Designing a minibinder against a Sporomusaceae histidine kinase

A tryptophan sits near the C-terminal end of our target, offering a broad aromatic face and a ring nitrogen that can donate a hydrogen bond. The target is a histidine kinase from Sporomusaceae, or possibly one domain of it.

Target sequence: MINDVQDVKDVAKEKSRQLNCEIDKELKLQERLNRIAHDLRDAVDMTIEMRQQSPQSKGEVTRLWENFLGQFLGYIKHRSKESKDNLLSGISWTRMKLF

Starting minibinder, 88 residues: SEIEKEVRRIFRRKGQNIQNIFQEWLDAFDNGDEEKYERLDREFDEKMRKFIRNPLDAIEIIADRRRGRRERERRLRRLLEEMEEEEE

Co-folded model of the target and the binder:
Amino acid sequence: MINDVQDVKDVAKEKSRQLNCEIDKELKLQERLNRIAHDLRDAVDMTIEMRQQSPQSKGEVTRLWENFLGQFLGYIKHRSKESKDNLLSGISWTRMKLF
Amino acid sequence: SEIEKEVRRIFRRKGQNIQNIFQEWLDAFDNGDEEKYERLDREFDEKMRKFIRNPLDAIEIIADRRRGRRERERRLRRLLEEMEEEEE
């Protein structure tokens, strides 16, 4: 009886530690994504400025964006195969707010 | 604007279709179905390229301060027609 009570407390304590670890990982991921979003906004602003100052650079800038997105998507495909996990799953297109 | 809502709706539908293709592609890889895997690999790449371009085009049209509201709506309607044709 006393051991049963201690076992329940031990399980609850371990579950609490695991939840806190998961929350910390989610916060670190959110921080990383926020920094990436900031850099992406900066790159869009640079793109707009370059296109306004030098219209002939439009093709080169487009190539840079295509290379970036192609490398990123290629990585997603590779890691999805490696992990057997659809890294695009769970995205709710109806919840995404675009422009 | 009603035209902007239509563009968003089609974009969301395309996103779901691409997710479905990606899942089938991964399933084909896991099952060893090489013919299906290669077909879906090409289909995913093609549709993703088009899918990424559409919202950038829409944002450029909406943000173009050089044009009036009526002209921006005409350009958005042309984009909408292109997006509908791409779904075929």

The structures and binding outcomes here all come from computation, and none is measured. Each round makes one or more replacements in the binder and compares the result with the running best, initially the starting design, which cannot be placed on the target with confidence.

What does R12->Q do in the binder's first helix? Predicted affinity stays about the same. Glutamine drops the positive charge while remaining long and polar, but neither version has a reliable pose, so there are no contacts to compare. The starting design stays.

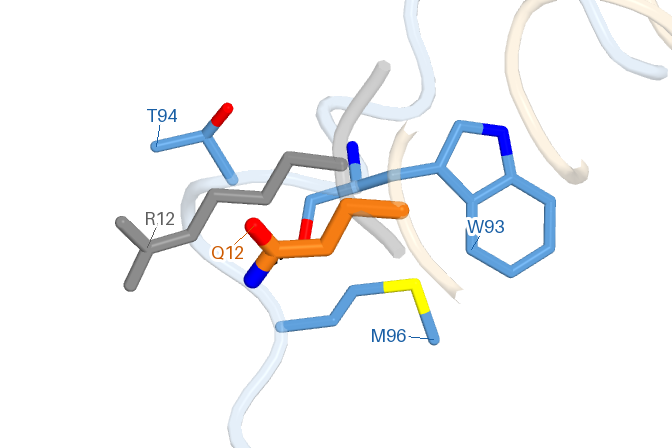
R12->Q near target W93, T94 and M96, with the old side chain in gray, the new one in orange and the target's residues in blue. Only one of the repeated predictions is pictured each time, with dashes for its possible hydrogen bonds; some don't hold up in repeat predictions, and the text doesn't count them.

How about G15->N/L26->W, in the same helix? Predicted affinity decreases, and the pair is dropped. Both replacements add bulk, but the binder's placement remains uncertain, so contacts cannot explain the loss.

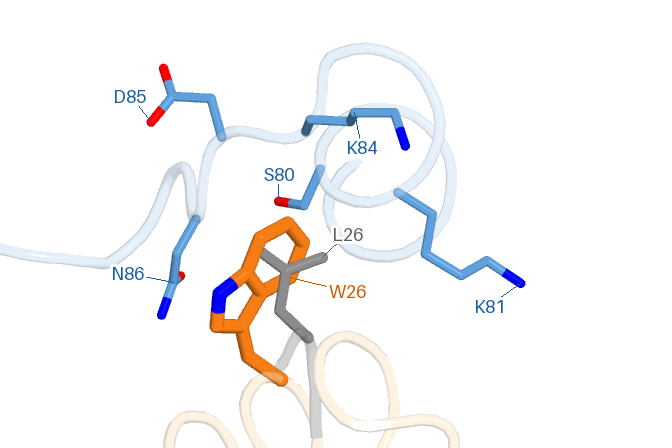
L26->W beside target S80, K81, K84, D85 and N86.

What comes of F11->G/R12->P/Q19->Y/L26->M? The result is a decrease in predicted affinity, still without a trustworthy pose. Glycine and proline both tend to destabilize helices, which could matter here, though no single replacement can be blamed. None is kept.

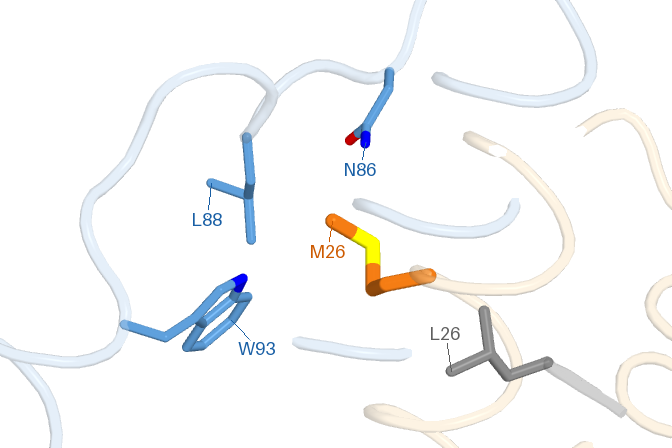
L26->M with target N86, L88 and W93, the old binder overlaid on the new pose.

How does Q16->Y/L26->E fare? Predicted affinity decreases. One position gains an aromatic ring and the other a negative charge, but with no dependable model of the complex the cause stays open. The running best is unchanged.

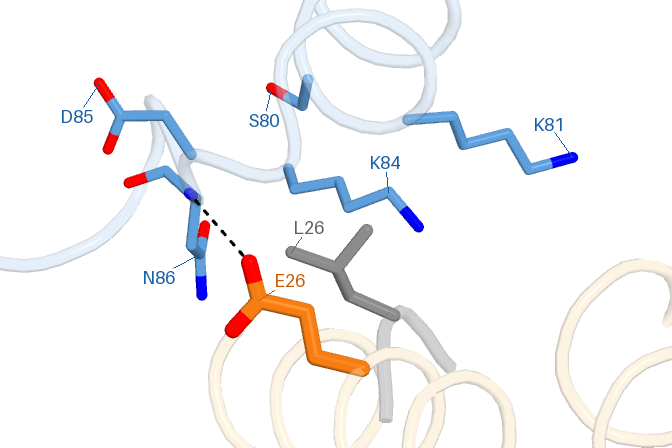
L26->E with target S80, K81, K84, D85 and N86.

And R8->N/G15->P/F44->Y, which reaches into the second helix? This set also decreases predicted affinity and is set aside. A proline within the first helix is a plausible liability, although the pose is again too uncertain to say.

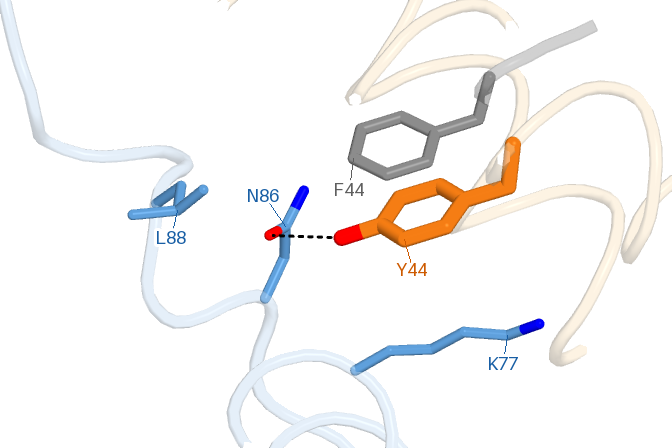
F44->Y near target K77, N86 and L88.

What happens with E4->K/R12->Q/L26->F/F29->H? Predicted affinity increases, and this becomes the running best. Where there was no credible pose, the first helix now lies along the target. Binder F26 rests against target S80, K84, D85 and N86, and binder H29 against target K81. Farther along, binder Q12 leans on target W93 and hydrogen-bonds to its backbone, while binder K4 just grazes target F99.

A flat phenyl ring can cover backbone and the hydrocarbon part of a lysine, which may be why it suits this polar patch. R12->Q did little alone, so the gain seems to need at least one of the other replacements, but we cannot tell which.

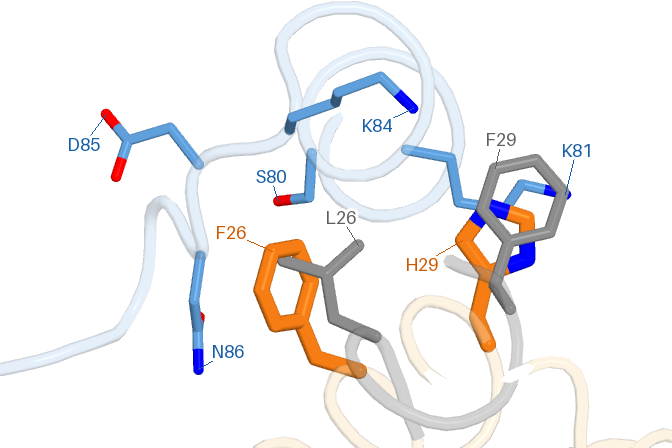
L26->F/F29->H beside target S80, K81, K84, D85 and N86.

Where does R8->A/G15->L/Q16->E/F26->L lead? Predicted affinity decreases, and the pose becomes unreliable. In the running best, binder R8 lies against target F99 and hydrogen-bonds to its backbone. The backbone of binder G15 bonds to target W93, and binder Q16 touches that same tryptophan. Alanine cannot reach as arginine does, leucine at 15 may crowd a close approach, and position 26 loses its ring. Any of these could contribute, and all four replacements are discarded.

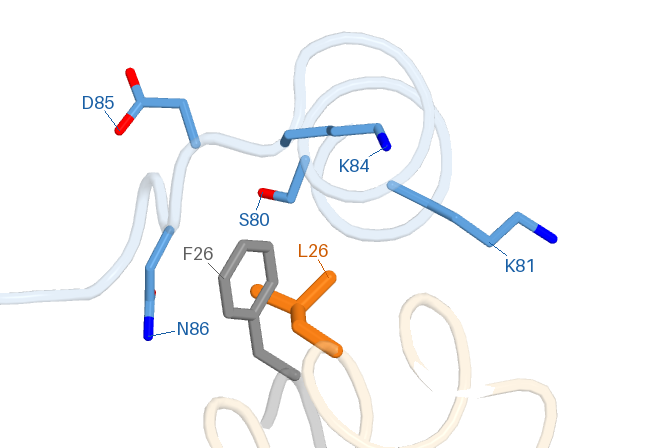
F26->L with target S80, K81, K84, D85 and N86.

What does F22->I do on its own? Predicted affinity decreases sharply, and the binder no longer has a well-defined placement. Binder F22 nestles among target K77, N86 and L88. Isoleucine is hydrophobic too, but shorter and branched near the backbone, so the site appears to need the ring's reach and shape. F22 stays.

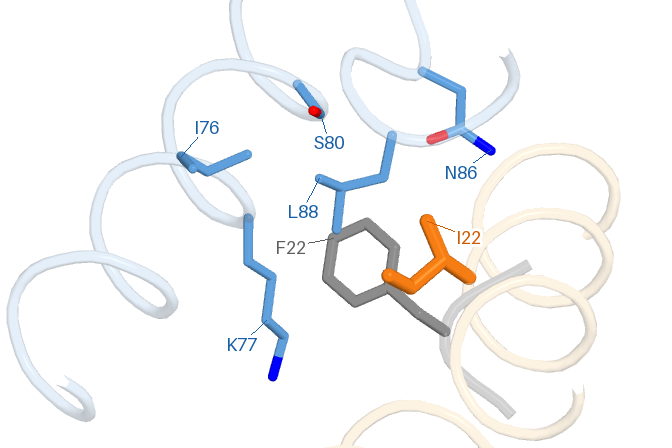
F22->I among target I76, K77, S80, N86 and L88.

How does the binder respond to R8->W/Q19->V/F51->V/I52->N? There is a large decrease in predicted affinity, and confidence in the pose goes with it. Binder Q19 had been hydrogen-bonding to target W93 and to the backbone of target L88 and I91, which a valine side chain cannot do. The set also alters binder R8 at target F99, shrinks binder F51 against target W93, and makes binder position 52 polar beside target L69. The blame cannot be divided, and nothing carries forward.

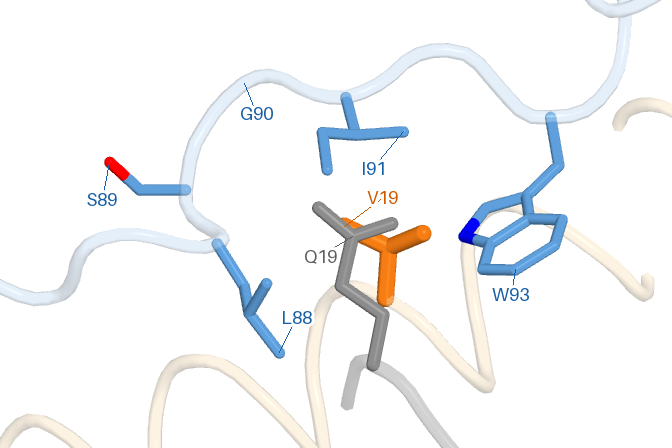
Q19->V with target L88, S89, G90, I91 and W93, the variant overlaid on the earlier design's pose.

What about Y37->E/I52->T, both in the second helix? Predicted affinity increases, giving a new running best. Binder Y37 had a hydrogen bond to target K81, and glutamate turns that into a salt bridge. Binder T52 keeps the contact isoleucine made with target L69, and binder F44 now meets target L73. Charge pairing is an appealing explanation, though the two replacements are not tested separately.

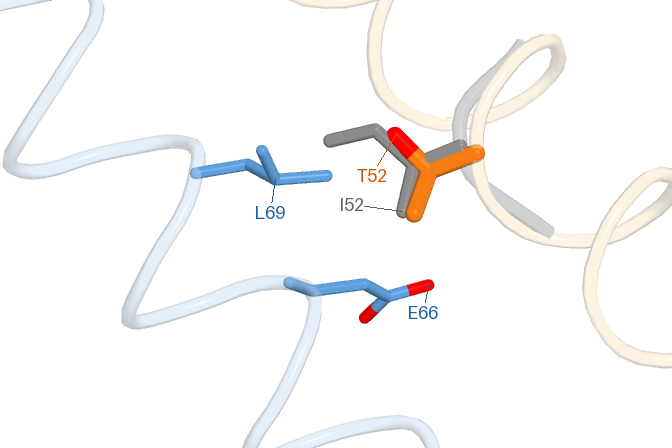
I52->T next to target E66 and L69.

Does I62->L make a difference? Predicted affinity barely moves, so I62 stays. Either side chain rests on target F99, as is reasonable for two hydrophobic isomers. Elsewhere, binder Q19 gains a contact with target W93, while binder Q12 loses its bond to that residue's backbone.

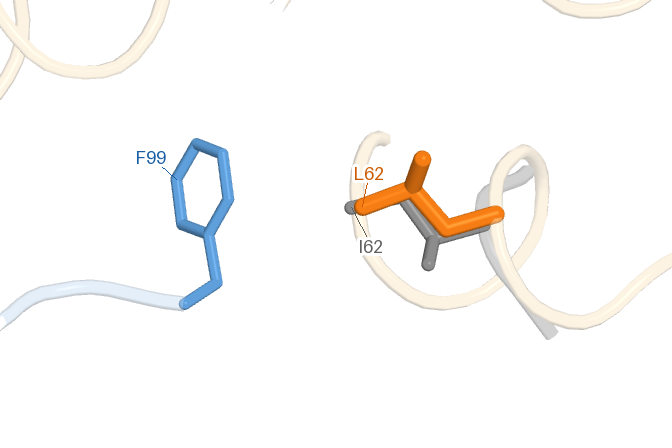
I62->L beside target F99.

And I62->T, at the same position? Again predicted affinity is essentially unchanged, and so is the running best. The smaller threonine has no lasting contact with the target, and binder A63 comes away from target I48. The touch between position 62 and target F99 therefore seems to contribute little.

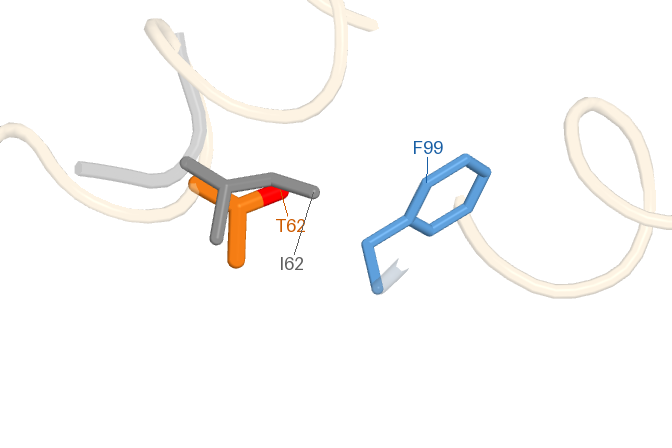
I62->T beside target F99.

What follows from W25->E/M48->L/I59->L? Predicted affinity increases, and all three are carried forward. Binder W25 lay against target K77 and K81, whereas E25 forms salt bridges with both and still rests on K81. Binder L48 takes over methionine's contact with target L73, and position 59 shifts from target V44 and I48 to target F99. Some contacts go, including the salt bridge from binder D45 to target K77. An acid between two lysines makes chemical sense, but the credit belongs to the set.

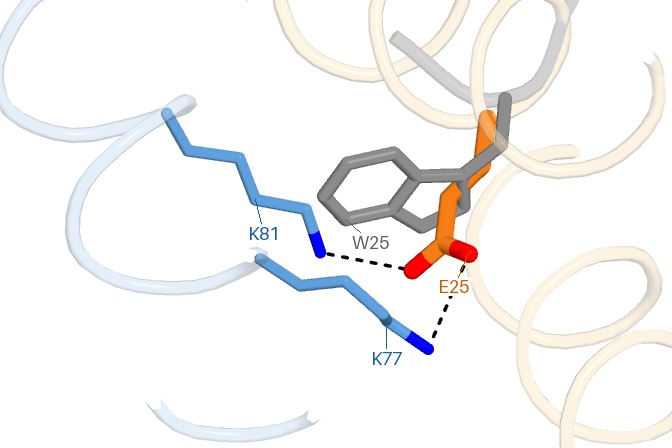
W25->E with target K77 and K81.

How does E25->Q/E37->Y/D45->Q/R53->E turn out? Predicted affinity decreases steeply, and the set is dropped. Binder Q25 keeps only a hydrogen bond to target K77, binder Y37 scarcely reaches target K77 and K81, and position 45 loses its faint contact with target K77. Binder R53 had formed a salt bridge with target E66, and glutamate now puts a like charge there. Lost attraction and added repulsion probably act together, although their shares are unknown.

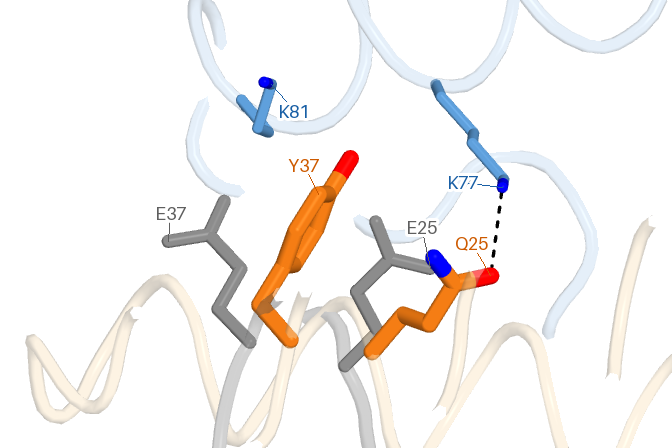
E25->Q/E37->Y with target K77 and K81.

What does adding a hydroxyl with F22->Y do? Predicted affinity decreases by a wide margin. Binder Y22 still sits against target K77, N86 and L88, and it trades packing on target S80 for a hydrogen bond. At the far end, binder K4 and L59 lose touch with target F99. The local contacts alone do not explain so large a drop, but the hydroxyl may be costly to bury or may nudge the binder out of position. Together with the isoleucine result, this suggests a snug fit for phenylalanine, which is retained.

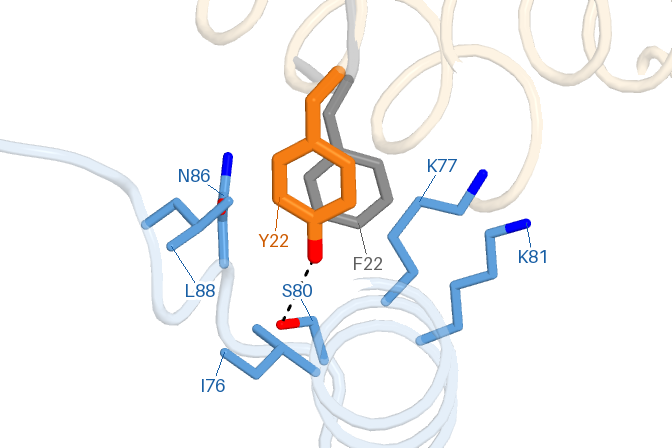
F22->Y among target I76, K77, S80, K81, N86 and L88.

What of K4->G/V7->Q, near the binder's N-terminus? The pair decreases predicted affinity and is not kept. Binder K4 and V7 both lie against target F99, and neither new residue holds a steady contact. Binder R8 also loses its bond to the backbone of target F99, and binder L59 slips off that residue. Taking away hydrocarbon surface seems to loosen the whole cluster around the ring.

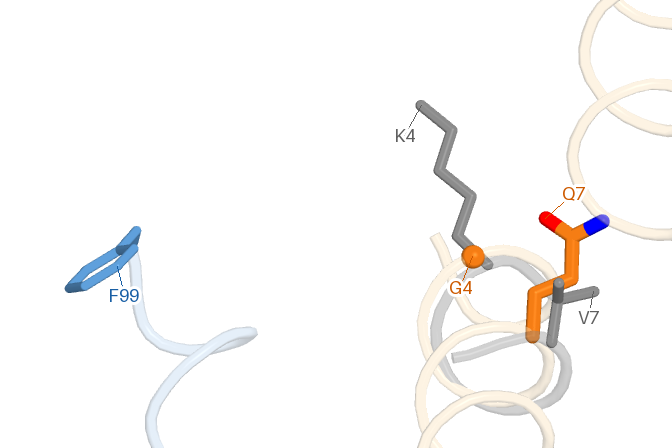
K4->G/V7->Q near target F99.

What happens with F11->L alone? Predicted affinity increases, and L11 joins the running best. Leucine touches target L98 and F99 just as phenylalanine did, while binder L59 gains a contact with target I48. The smaller side chain may let the helices settle more comfortably against the target. That mechanism is an inference, but the gain does belong to this one replacement.

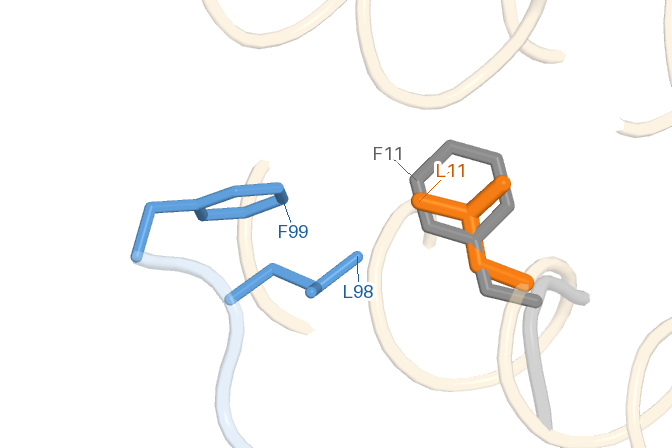
F11->L against target L98 and F99.

How does R8->V/Q12->S/R66->S compare? Predicted affinity decreases, so the running best stands. Binder V8 still touches target F99 but lacks arginine's hydrogen bond to its backbone. Binder Q12 had bonded to the backbone of target W93 and M96, while serine only brushes target W93 and T94. Binder R66, in a loop, had little hold on target Q52 to lose. The shorter side chains at 8 and 12 are the likelier cause, though the salt bridge from binder R53 to target E66 also disappears.

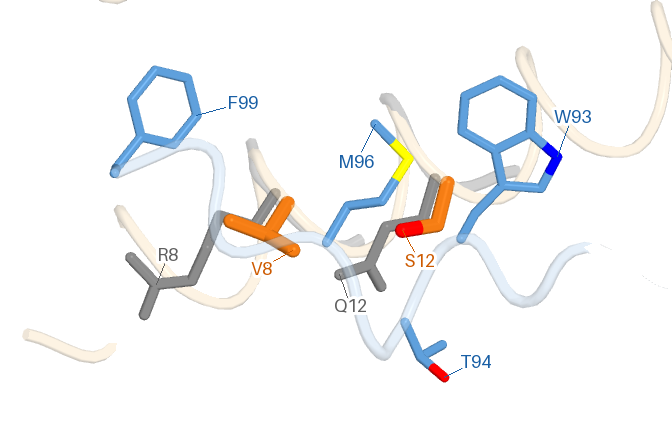
R8->V/Q12->S with target W93, T94, M96 and F99.

What does N31->R/G68->S bring? Predicted affinity holds about level, and the pair is not adopted. Neither position, one in the first helix and one in a loop, has a steady target contact before or after, which fits the lack of effect.

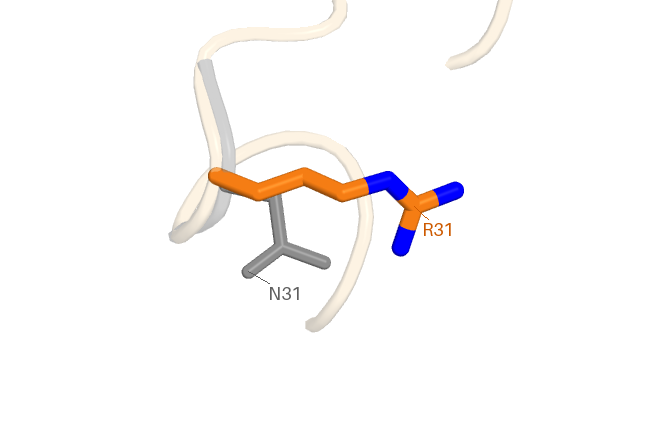
N31->R, with no target residue close enough to be drawn.

The overall best is the design reached with F11->L, which also carries E4->K/R12->Q/W25->E/L26->F/F29->H/Y37->E/M48->L/I52->T/I59->L. Its predicted affinity is far higher than the starting design's, and its interface is modelled with confidence.

Final sequence: SEIKKEVRRILQRKGQNIQNIFQEEFDAHDNGDEEKEERLDREFDEKLRKFTRNPLDALEIIADRRRGRRERERRLRRLLEEMEEEEE

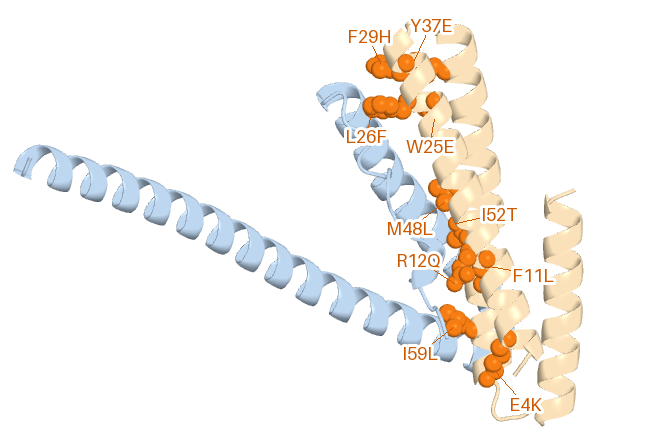
The whole final complex, with the target in pale blue, the binder in pale orange and the side chains that differ from the start as orange spheres.

So what does this target want? The predictions favor a first helix that runs from target F99 to the lysines around target K81. Its clearest requirement is phenylalanine at binder position 22, among target K77, S80, N86 and L88, where both isoleucine and tyrosine fare much worse. Leucine is preferred to phenylalanine at binder position 11, against target L98 and F99.

The remaining preferences rest on grouped replacements and modelled contacts, so they are less certain. Target F99 appears to want hydrocarbon surface from binder K4, V7 and L59. The backbone from target L88 to F99 suits long hydrogen-bonding side chains, namely binder R8, Q12 and Q19, and the patch from target S80 to N86 takes the ring of binder F26. Binder F44 and L48 cover target L73. Charges are best complemented, with binder E25, D30, E37 and D41 facing target K77, K81 and K84, binder D57 and E60 facing target R51 and K58, and binder R53 facing target E66.

Binder positions 31, 62 and 68 look tolerant of the changes tried. The predictions argue against shortening the hydrogen-bonding side chains, thinning the cluster around target F99, neutralizing the acids that face the lysines, placing an acid beside target E66, or putting proline in the first helix.